The target is an archaeal Lrp/AsnC family transcriptional regulator.

Target sequence: MNESITAYVLIKTEVGKTDFVLKDILDIPKVSKGTMVTGDYDIVVEIVSDSVDDILSTVAQEIRQIRDVTETKTLIGTKLPSYSPRGNL

Starting minibinder: MSEEEQMRELRRVLVAAVARARQQIADKRRNRGGDPRARELIRNLESMIEDFEDKIRELDRLA

Predicted complex (target, then binder):
């Protein structure tokens, strides 16, 4: 079984810029999901990778490079089995 | 898995993430020549390290 790591990135954007930031985020290849949220953060991003290095690079080199991103917080999963949408194969 | 085991595993993951981030910083510093892009990437990684270390301290306080 391949070990996959899921990370969630909480993102704050400049006021009025959330939809532009989300569009840029969804163009990032390693991002599996992104959605606007309520609360202290504006966007939650899901990154699934075999590698903590890939997660770090995606956040540091791609997400945080987006102009109107003001803060990120990265939540790295400790145990996440690999799943498929149609069950375990 | 007990809550204590889950917190220990979370701590282990965060410590590893800090170590990997520090390694990426070291790698980028070896290739720098005053490159603004490398400096920005280093600052981003440093900010992530601070966040991870804050979380580690929080876990240690709860233990």
């Amino acid at each position: 079984m391949n070990e996959s790591i899921t990370a969630y990135v909480l993102i704050k954007t400049e006021v009025g810029k959330t939809d532009f930031v989300l569009k840029d985020i969804l163009d990032i290849p390693k991002v599996s999901k992104g959605t606007m949220v309520t609360g202290d953060y504006d966007i939650v991003v899901e990154i699934v990778s075999d590698s903590v290095d890939d997660i770090l690079s995606t956040v540091a080199q791609e997400i945080r490079q987006i102009r109107d991103v003001t803060e990120t917080k990265t939540l790295i999963g400790t145990k996440l089995p690999s799943y498929s949408p149609r069950g375990n194969l | 898995m007990s809550e204590e085991e889950q917190m220990r595993e979370l701590r282990r993951v965060l410590v590893a993430a800090v170590a990997r981030a520090r390694q990426q910083i070291a790698d980028k510093r070896r290739n720098r020549g005053g490159d603004p892009r490398a400096r920005e990437l280093i600052r981003n990684l440093e900010s992530m390290i601070e966040d991870f270390e804050d979380k580690i301290r929080e876990l240690d306080r709860l233990a």

Every structure, gain and loss described here comes from computation, and none has been measured.

## Mutant 1: A17S

A17, on the binder's first helix, only grazes target residues V52, L56 and I76. Changing it to serine gives a large predicted loss against the starting design, which remains the parent. The mutant has no reliable pose to inspect, but a hydroxyl is probably costly to bury among these nonpolar side chains.

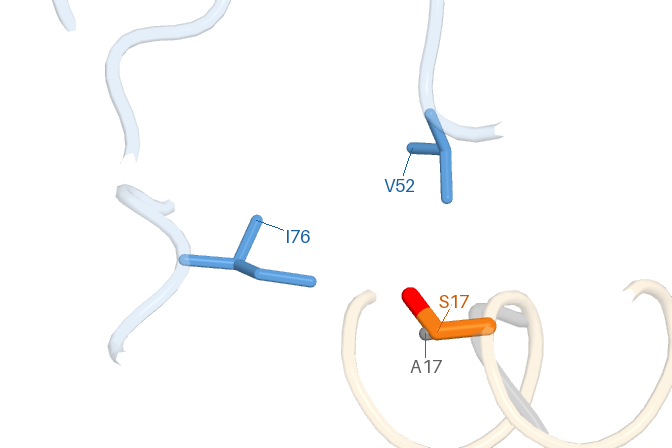
A17S is overlaid on the parent's pose, with the old side chain in gray, the new one in orange and target residues V52 and I76 in blue. Only one of the repeated predictions is pictured each time, with dashes for its possible hydrogen bonds; a bond that most other predictions lack is treated as absent in the text.

## Mutant 2: N44E

Glutamate replaces N44 on the binder's second helix, which rests against target A60 and R64 and hydrogen bonds to R64 and the A60 backbone. The predicted loss is large, and no convincing complex emerges. Although glutamate could in principle pair with arginine, it is longer than asparagine and cannot donate a hydrogen bond to a backbone carbonyl, which may matter more here.

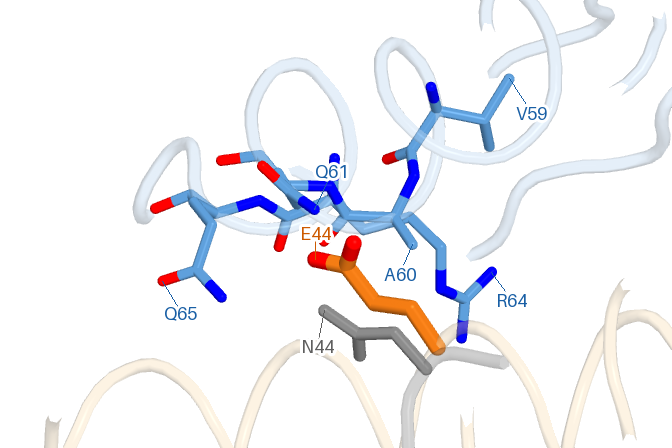
N44E is shown on the parent's pose near target A60, Q61 and R64.

## Mutant 3: A17V

This edit puts valine in place of binder A17, at the edge of target V52, L56 and I76. A large predicted loss follows, with no dependable pose. Valine is nonpolar like alanine, so its branched bulk or its weaker preference for helices is the likely problem.

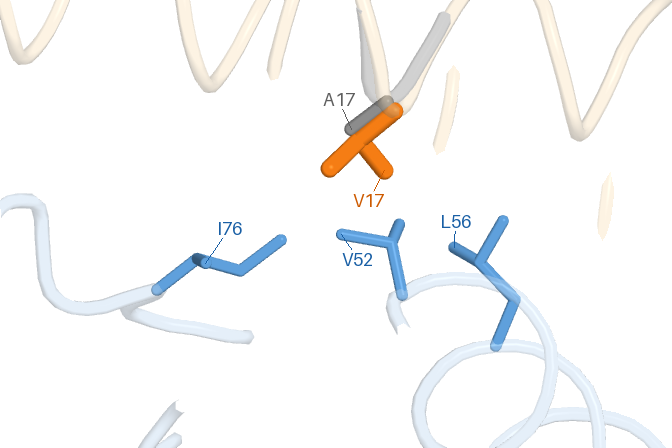
A17V is laid onto the parent's pose beside target V52, L56 and I76.

## Mutant 4: F52H

Binder F52, on the second helix, lies across the target's helical L56 and its strand residues T74 and I76. Histidine here produces a large predicted loss, and the binder cannot be placed with confidence. A smaller, polar ring seems a poor cover for this mostly hydrophobic patch.

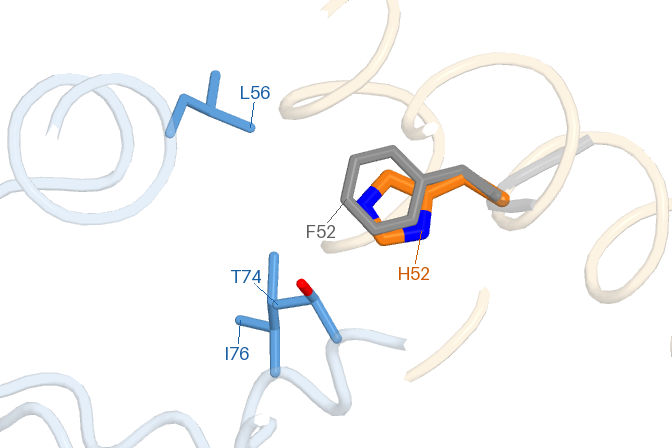
F52H appears on the parent's pose with target L56, T74 and I76.

## Mutant 5: Q24T

Threonine replaces Q24 on the binder's first helix, which hydrogen bonds to target S57 and to both the side chain and backbone of D53. The result is a predicted loss. T24 makes no lasting contact, and binder R20 also comes away from target V52. Threonine is probably too short to reach across the gap.

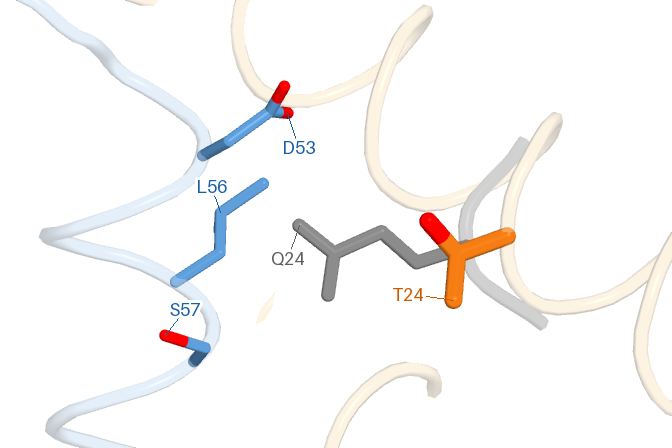
Q24T is shown with target D53, L56 and S57.

## Mutant 6: Q24Y

The same glutamine, with its hydrogen bonds to target D53 and S57, becomes tyrosine. The edit brings a predicted loss. Y24 hydrogen bonds to target Q61 instead, while binder L10 and R20 lose their packing against target T78 and D53, respectively. The new bond apparently does not make up for what is given up.

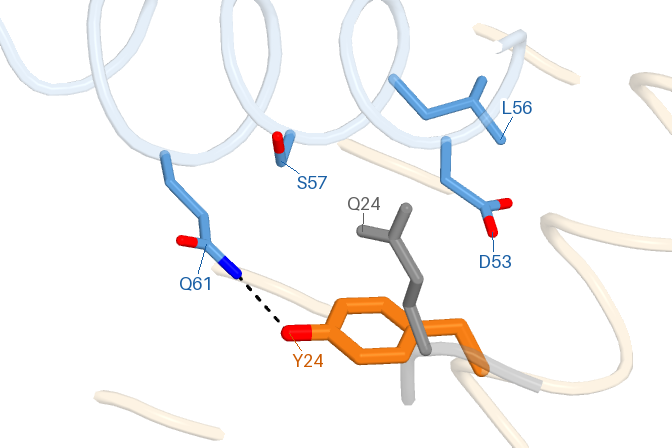
Q24Y is drawn among target D53, L56, S57 and Q61.

## Mutant 7: A17Y

Tyrosine takes the place of binder A17, whose methyl group brushes target V52, L56 and I76. This mutant shows a large predicted loss and has no trustworthy pose. Serine, valine and tyrosine all fare much worse than alanine, suggesting a tight, nonpolar space where the helix passes close to the target.

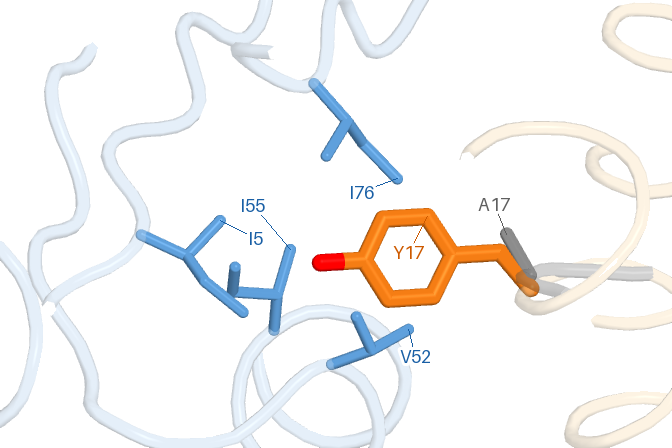
A17Y is overlaid on the parent's pose near target I5, V52, I55 and I76.

## Mutant 8: R20V

Binder R20, on the first helix, leans on target V52 and D53 and forms a salt bridge with D53. Swapping it for valine leads to a predicted loss and leaves the pose uncertain. Valine has neither the charge nor the reach for that salt bridge, which plausibly accounts for the result.

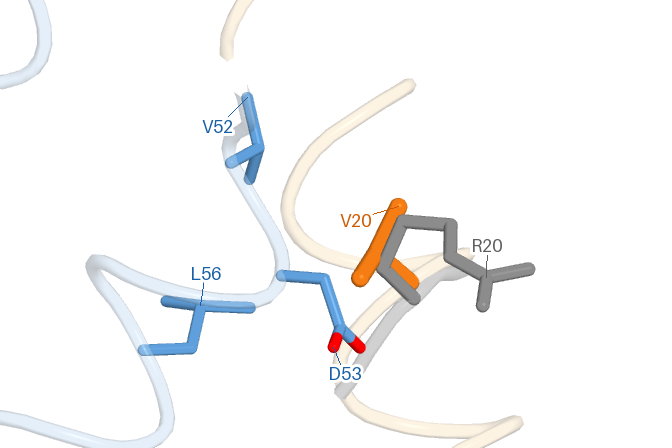
R20V is shown beside target V52, D53 and L56.

## Mutant 9: Q24W

Binder Q24, the hydrogen bonding partner of target D53 and S57, becomes tryptophan. The outcome is a predicted gain, and this mutant becomes the parent.

W24 lies against target L56 and S57. Toward the start of the helix, binder L10 picks up target I76 and binder V13 picks up target I5, though binder E9 now sits near the like charge of target E3. The broad indole seems to bury enough surface to outweigh the lost hydrogen bonds. Tyrosine does not achieve this packing, so an aromatic ring alone appears insufficient.

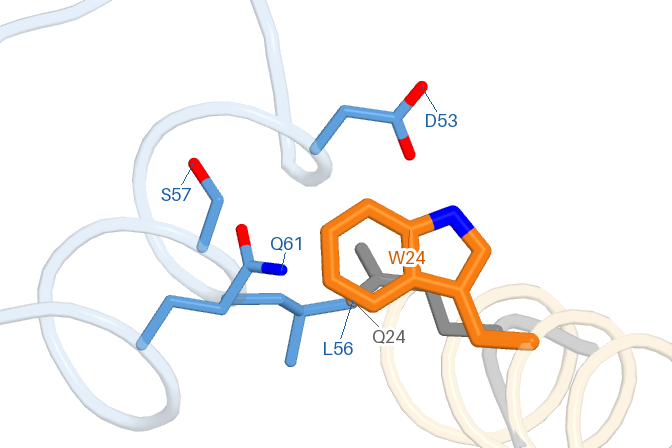
Q24W is shown with target D53, L56, S57 and Q61.

## Mutant 10: L45Q

In the parent carrying Q24W, glutamine replaces L45, a second-helix residue that sits against target A60. The predicted loss is large, and the complex has no well-defined arrangement. Glutamine is close to leucine in size, so the likely cost is a polar amide facing the target's methyl group.

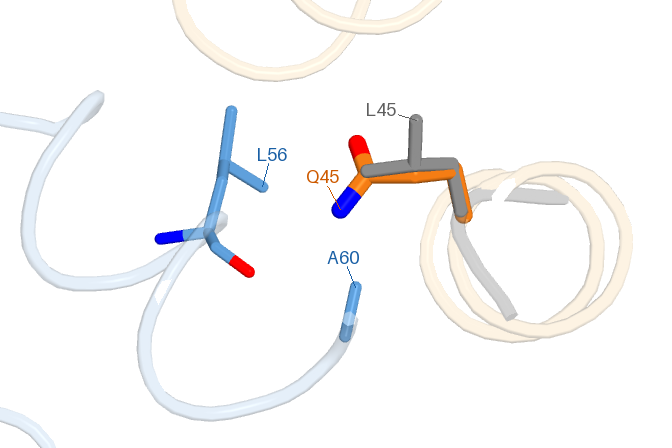
L45Q is laid onto the parent's pose next to target L56 and A60.

## Mutant 11: L10F

Binder L10, early in the first helix, touches target I76 in the parent. Phenylalanine at this position gives a predicted loss. The ring contacts target G77 and T78 instead, perhaps because it cannot fit where leucine does and must settle for a less hydrophobic surface.

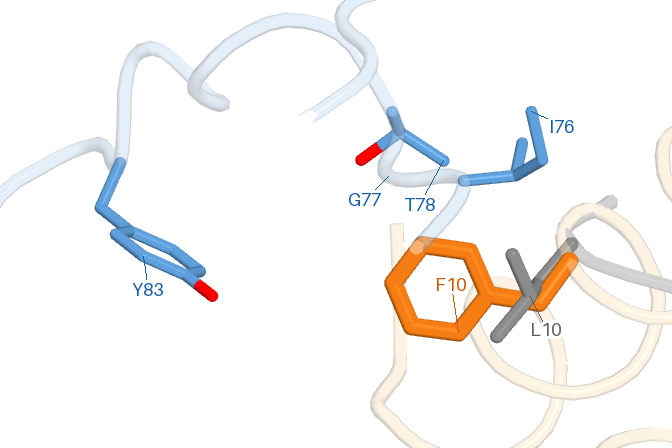
L10F is drawn with target I76, G77, T78 and Y83.

## Mutant 12: F52M

Methionine replaces binder F52, which spans target L56, T74 and I76. A large predicted loss results. M52 keeps only I76. Elsewhere, binder L10 moves from target I76 to G77, binder A17 leaves target V52, and binder M48 gains target A60. Taken with the histidine mutant, this suggests that the site needs a side chain that is both broad and nonpolar.

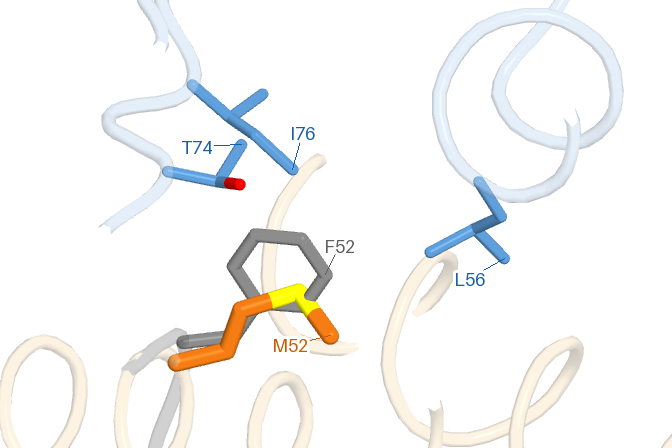
F52M is shown against target L56, T74 and I76.

## Mutant 13: V13I

Binder V13, on the first helix, meets the target's strand residues I5 and I76. Lengthening it to isoleucine leaves the prediction essentially unchanged, and the parent keeps valine. I13 holds both contacts and also reaches target T78, so there seems to be room for the extra carbon but little benefit from it.

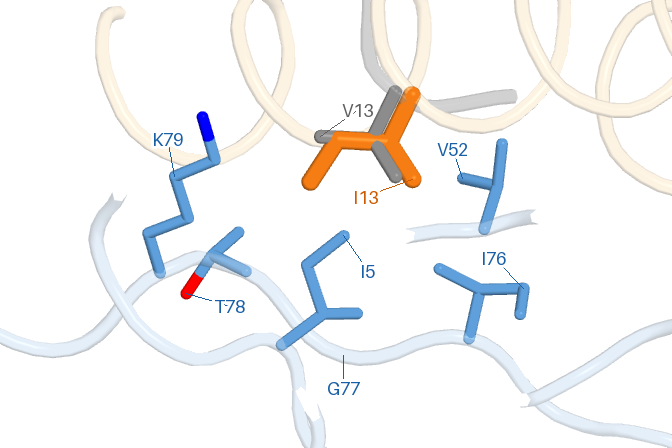
V13I appears with target I5, V52, I76 and T78.

## Mutant 14: L41D

Aspartate replaces L41, which rests on target A60 and Q61 from the binder's second helix. The edit causes a large predicted loss. D41 only skims target A60, Q61 and Q65. The first helix changes too: binder L10 trades target I76 for G77, and binder L14 and A17 lose target I76 and V52, respectively. A short, charged side chain probably removes packing that helps seat both helices.

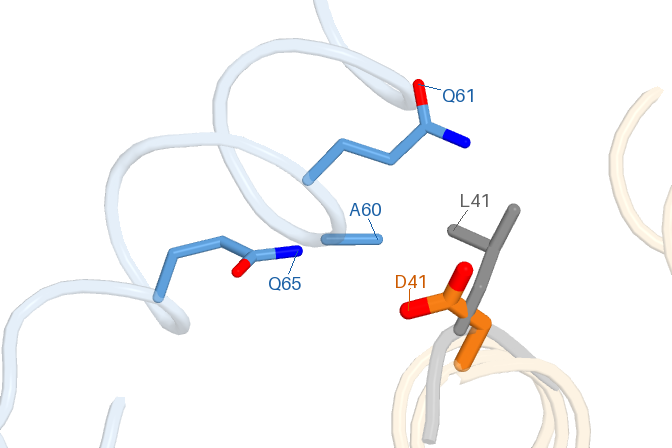
L41D is shown near target A60, Q61 and Q65.

## Mutant 15: R20H

In the parent, binder R20 lies along target D53 and L56 and forms its salt bridge with D53. With histidine there, the predicted loss is large and no reliable pose is found. Histidine is shorter and mostly neutral, so this result, like the valine one, points to a need for a long, positive side chain.

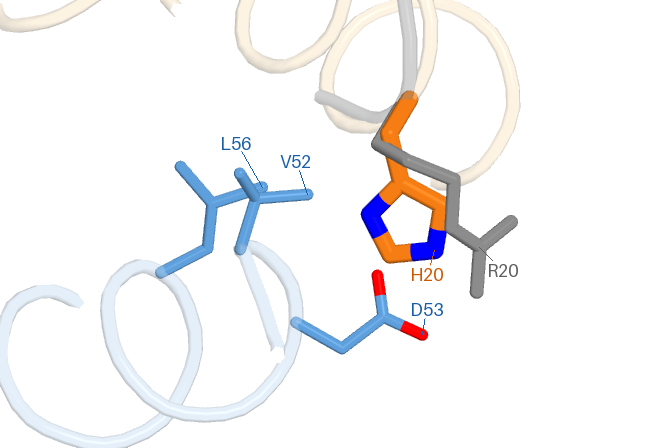
R20H is overlaid on the parent's pose with target V52, D53 and L56.

## Mutant 16: L45K

This edit changes binder L45, the neighbor of target A60, to lysine. It yields a large predicted loss, with the binder's placement unresolved. Lysine has a nonpolar stem, but its charged tip is likely expensive to bury here.

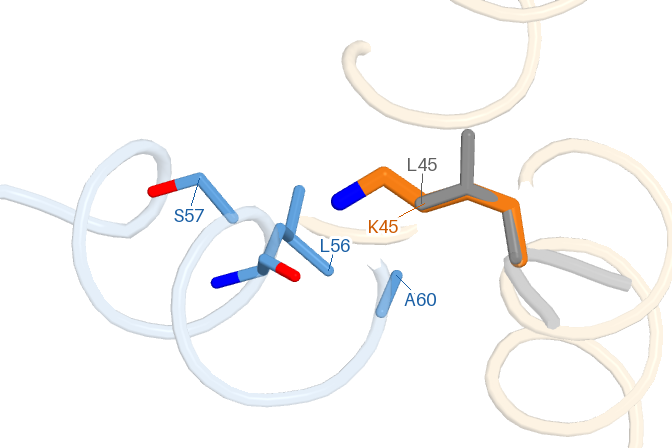
L45K is shown on the parent's pose beside target L56, S57 and A60.

## Mutant 17: V13A

Binder V13, in contact with target I5 and I76, is trimmed to alanine. The result is a predicted loss, and the binder shifts on the target. A13 now touches target V52, as does binder L14, which leaves I76. Binder A21 and W24 come off target L56, W24 meets target Q61, and binder D51 forms a salt bridge with target K73. The bulk of valine or isoleucine may keep the helix in register, and the new contacts do not appear to compensate for its absence.

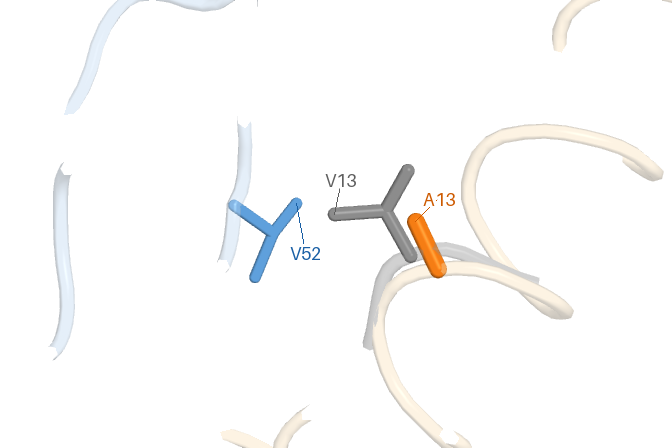
V13A is shown near target V52, with the parent binder laid onto the mutant's pose.

## Mutant 18: L45S

Serine replaces binder L45 opposite target A60. The predicted loss is large, and no credible pose remains. Glutamine, lysine and serine differ in size and charge but are all polar, so leucine's hydrophobic character is probably what this position depends on.

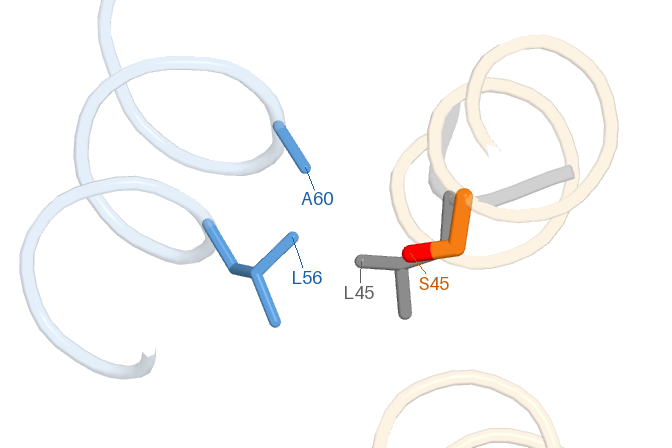
L45S is laid onto the parent's pose with target L56 and A60.

## Mutant 19: K55Q

K55, on the binder's second helix, has no persistent contact with the target. Changing it to glutamine gives a large predicted gain, and the edit is kept.

Q55 hydrogen bonds to the backbone of target T74 and I76 and rests against L75. Binder L10 adds target G77, while binder A17 and R20 lose packing against target V52 and D53, respectively, though the salt bridge survives. An amide can both donate and accept hydrogen bonds, whereas lysine's amino group only donates. That likely lets glutamine pair with the exposed edge of the target's strand.

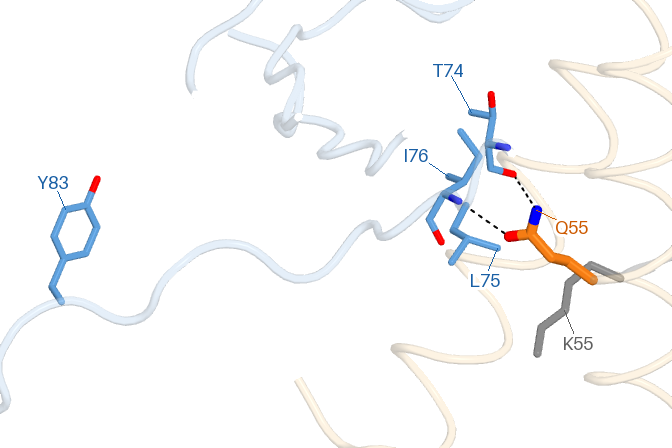
K55Q is drawn with target T74, L75, I76 and Y83.

## What the target wants

The best design carries Q24W and K55Q. It shows a large predicted gain over the start, and its interface is modelled with confidence.

Final sequence: MSEEEQMRELRRVLVAAVARARQWIADKRRNRGGDPRARELIRNLESMIEDFEDQIRELDRLA

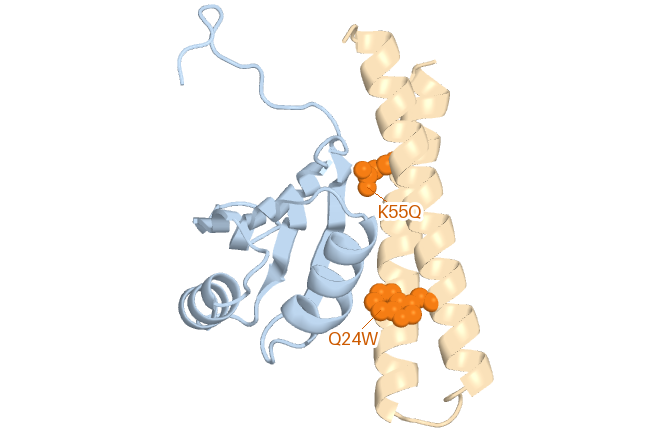
The whole final complex is shown with the target in pale blue, the binder in pale orange and the edited side chains W24 and Q55 as orange spheres.

The predictions favor a binder that covers the target's nonpolar surface around L56, A60 and I76 with closely fitted side chains. On the second helix, that means phenylalanine at 52 and leucines at 41 and 45, alongside M48, which is not varied. On the first, it means leucine at 10, valine or isoleucine at 13, a small alanine at 17 and tryptophan at 24.

Around this core, they favor polar groups with specific partners: binder R20 for the charge of target D53, binder N44 for target R64 and the A60 backbone, and binder Q55 for the strand backbone at target T74 and I76.

The changes they disfavor in the binder are polar or charged residues at 41 and 45, a polar ring or flexible chain at 52, and anything larger than alanine at 17. They also count against phenylalanine at 10, alanine at 13, shorter neutral residues at 20, threonine or tyrosine at 24, and glutamate at 44.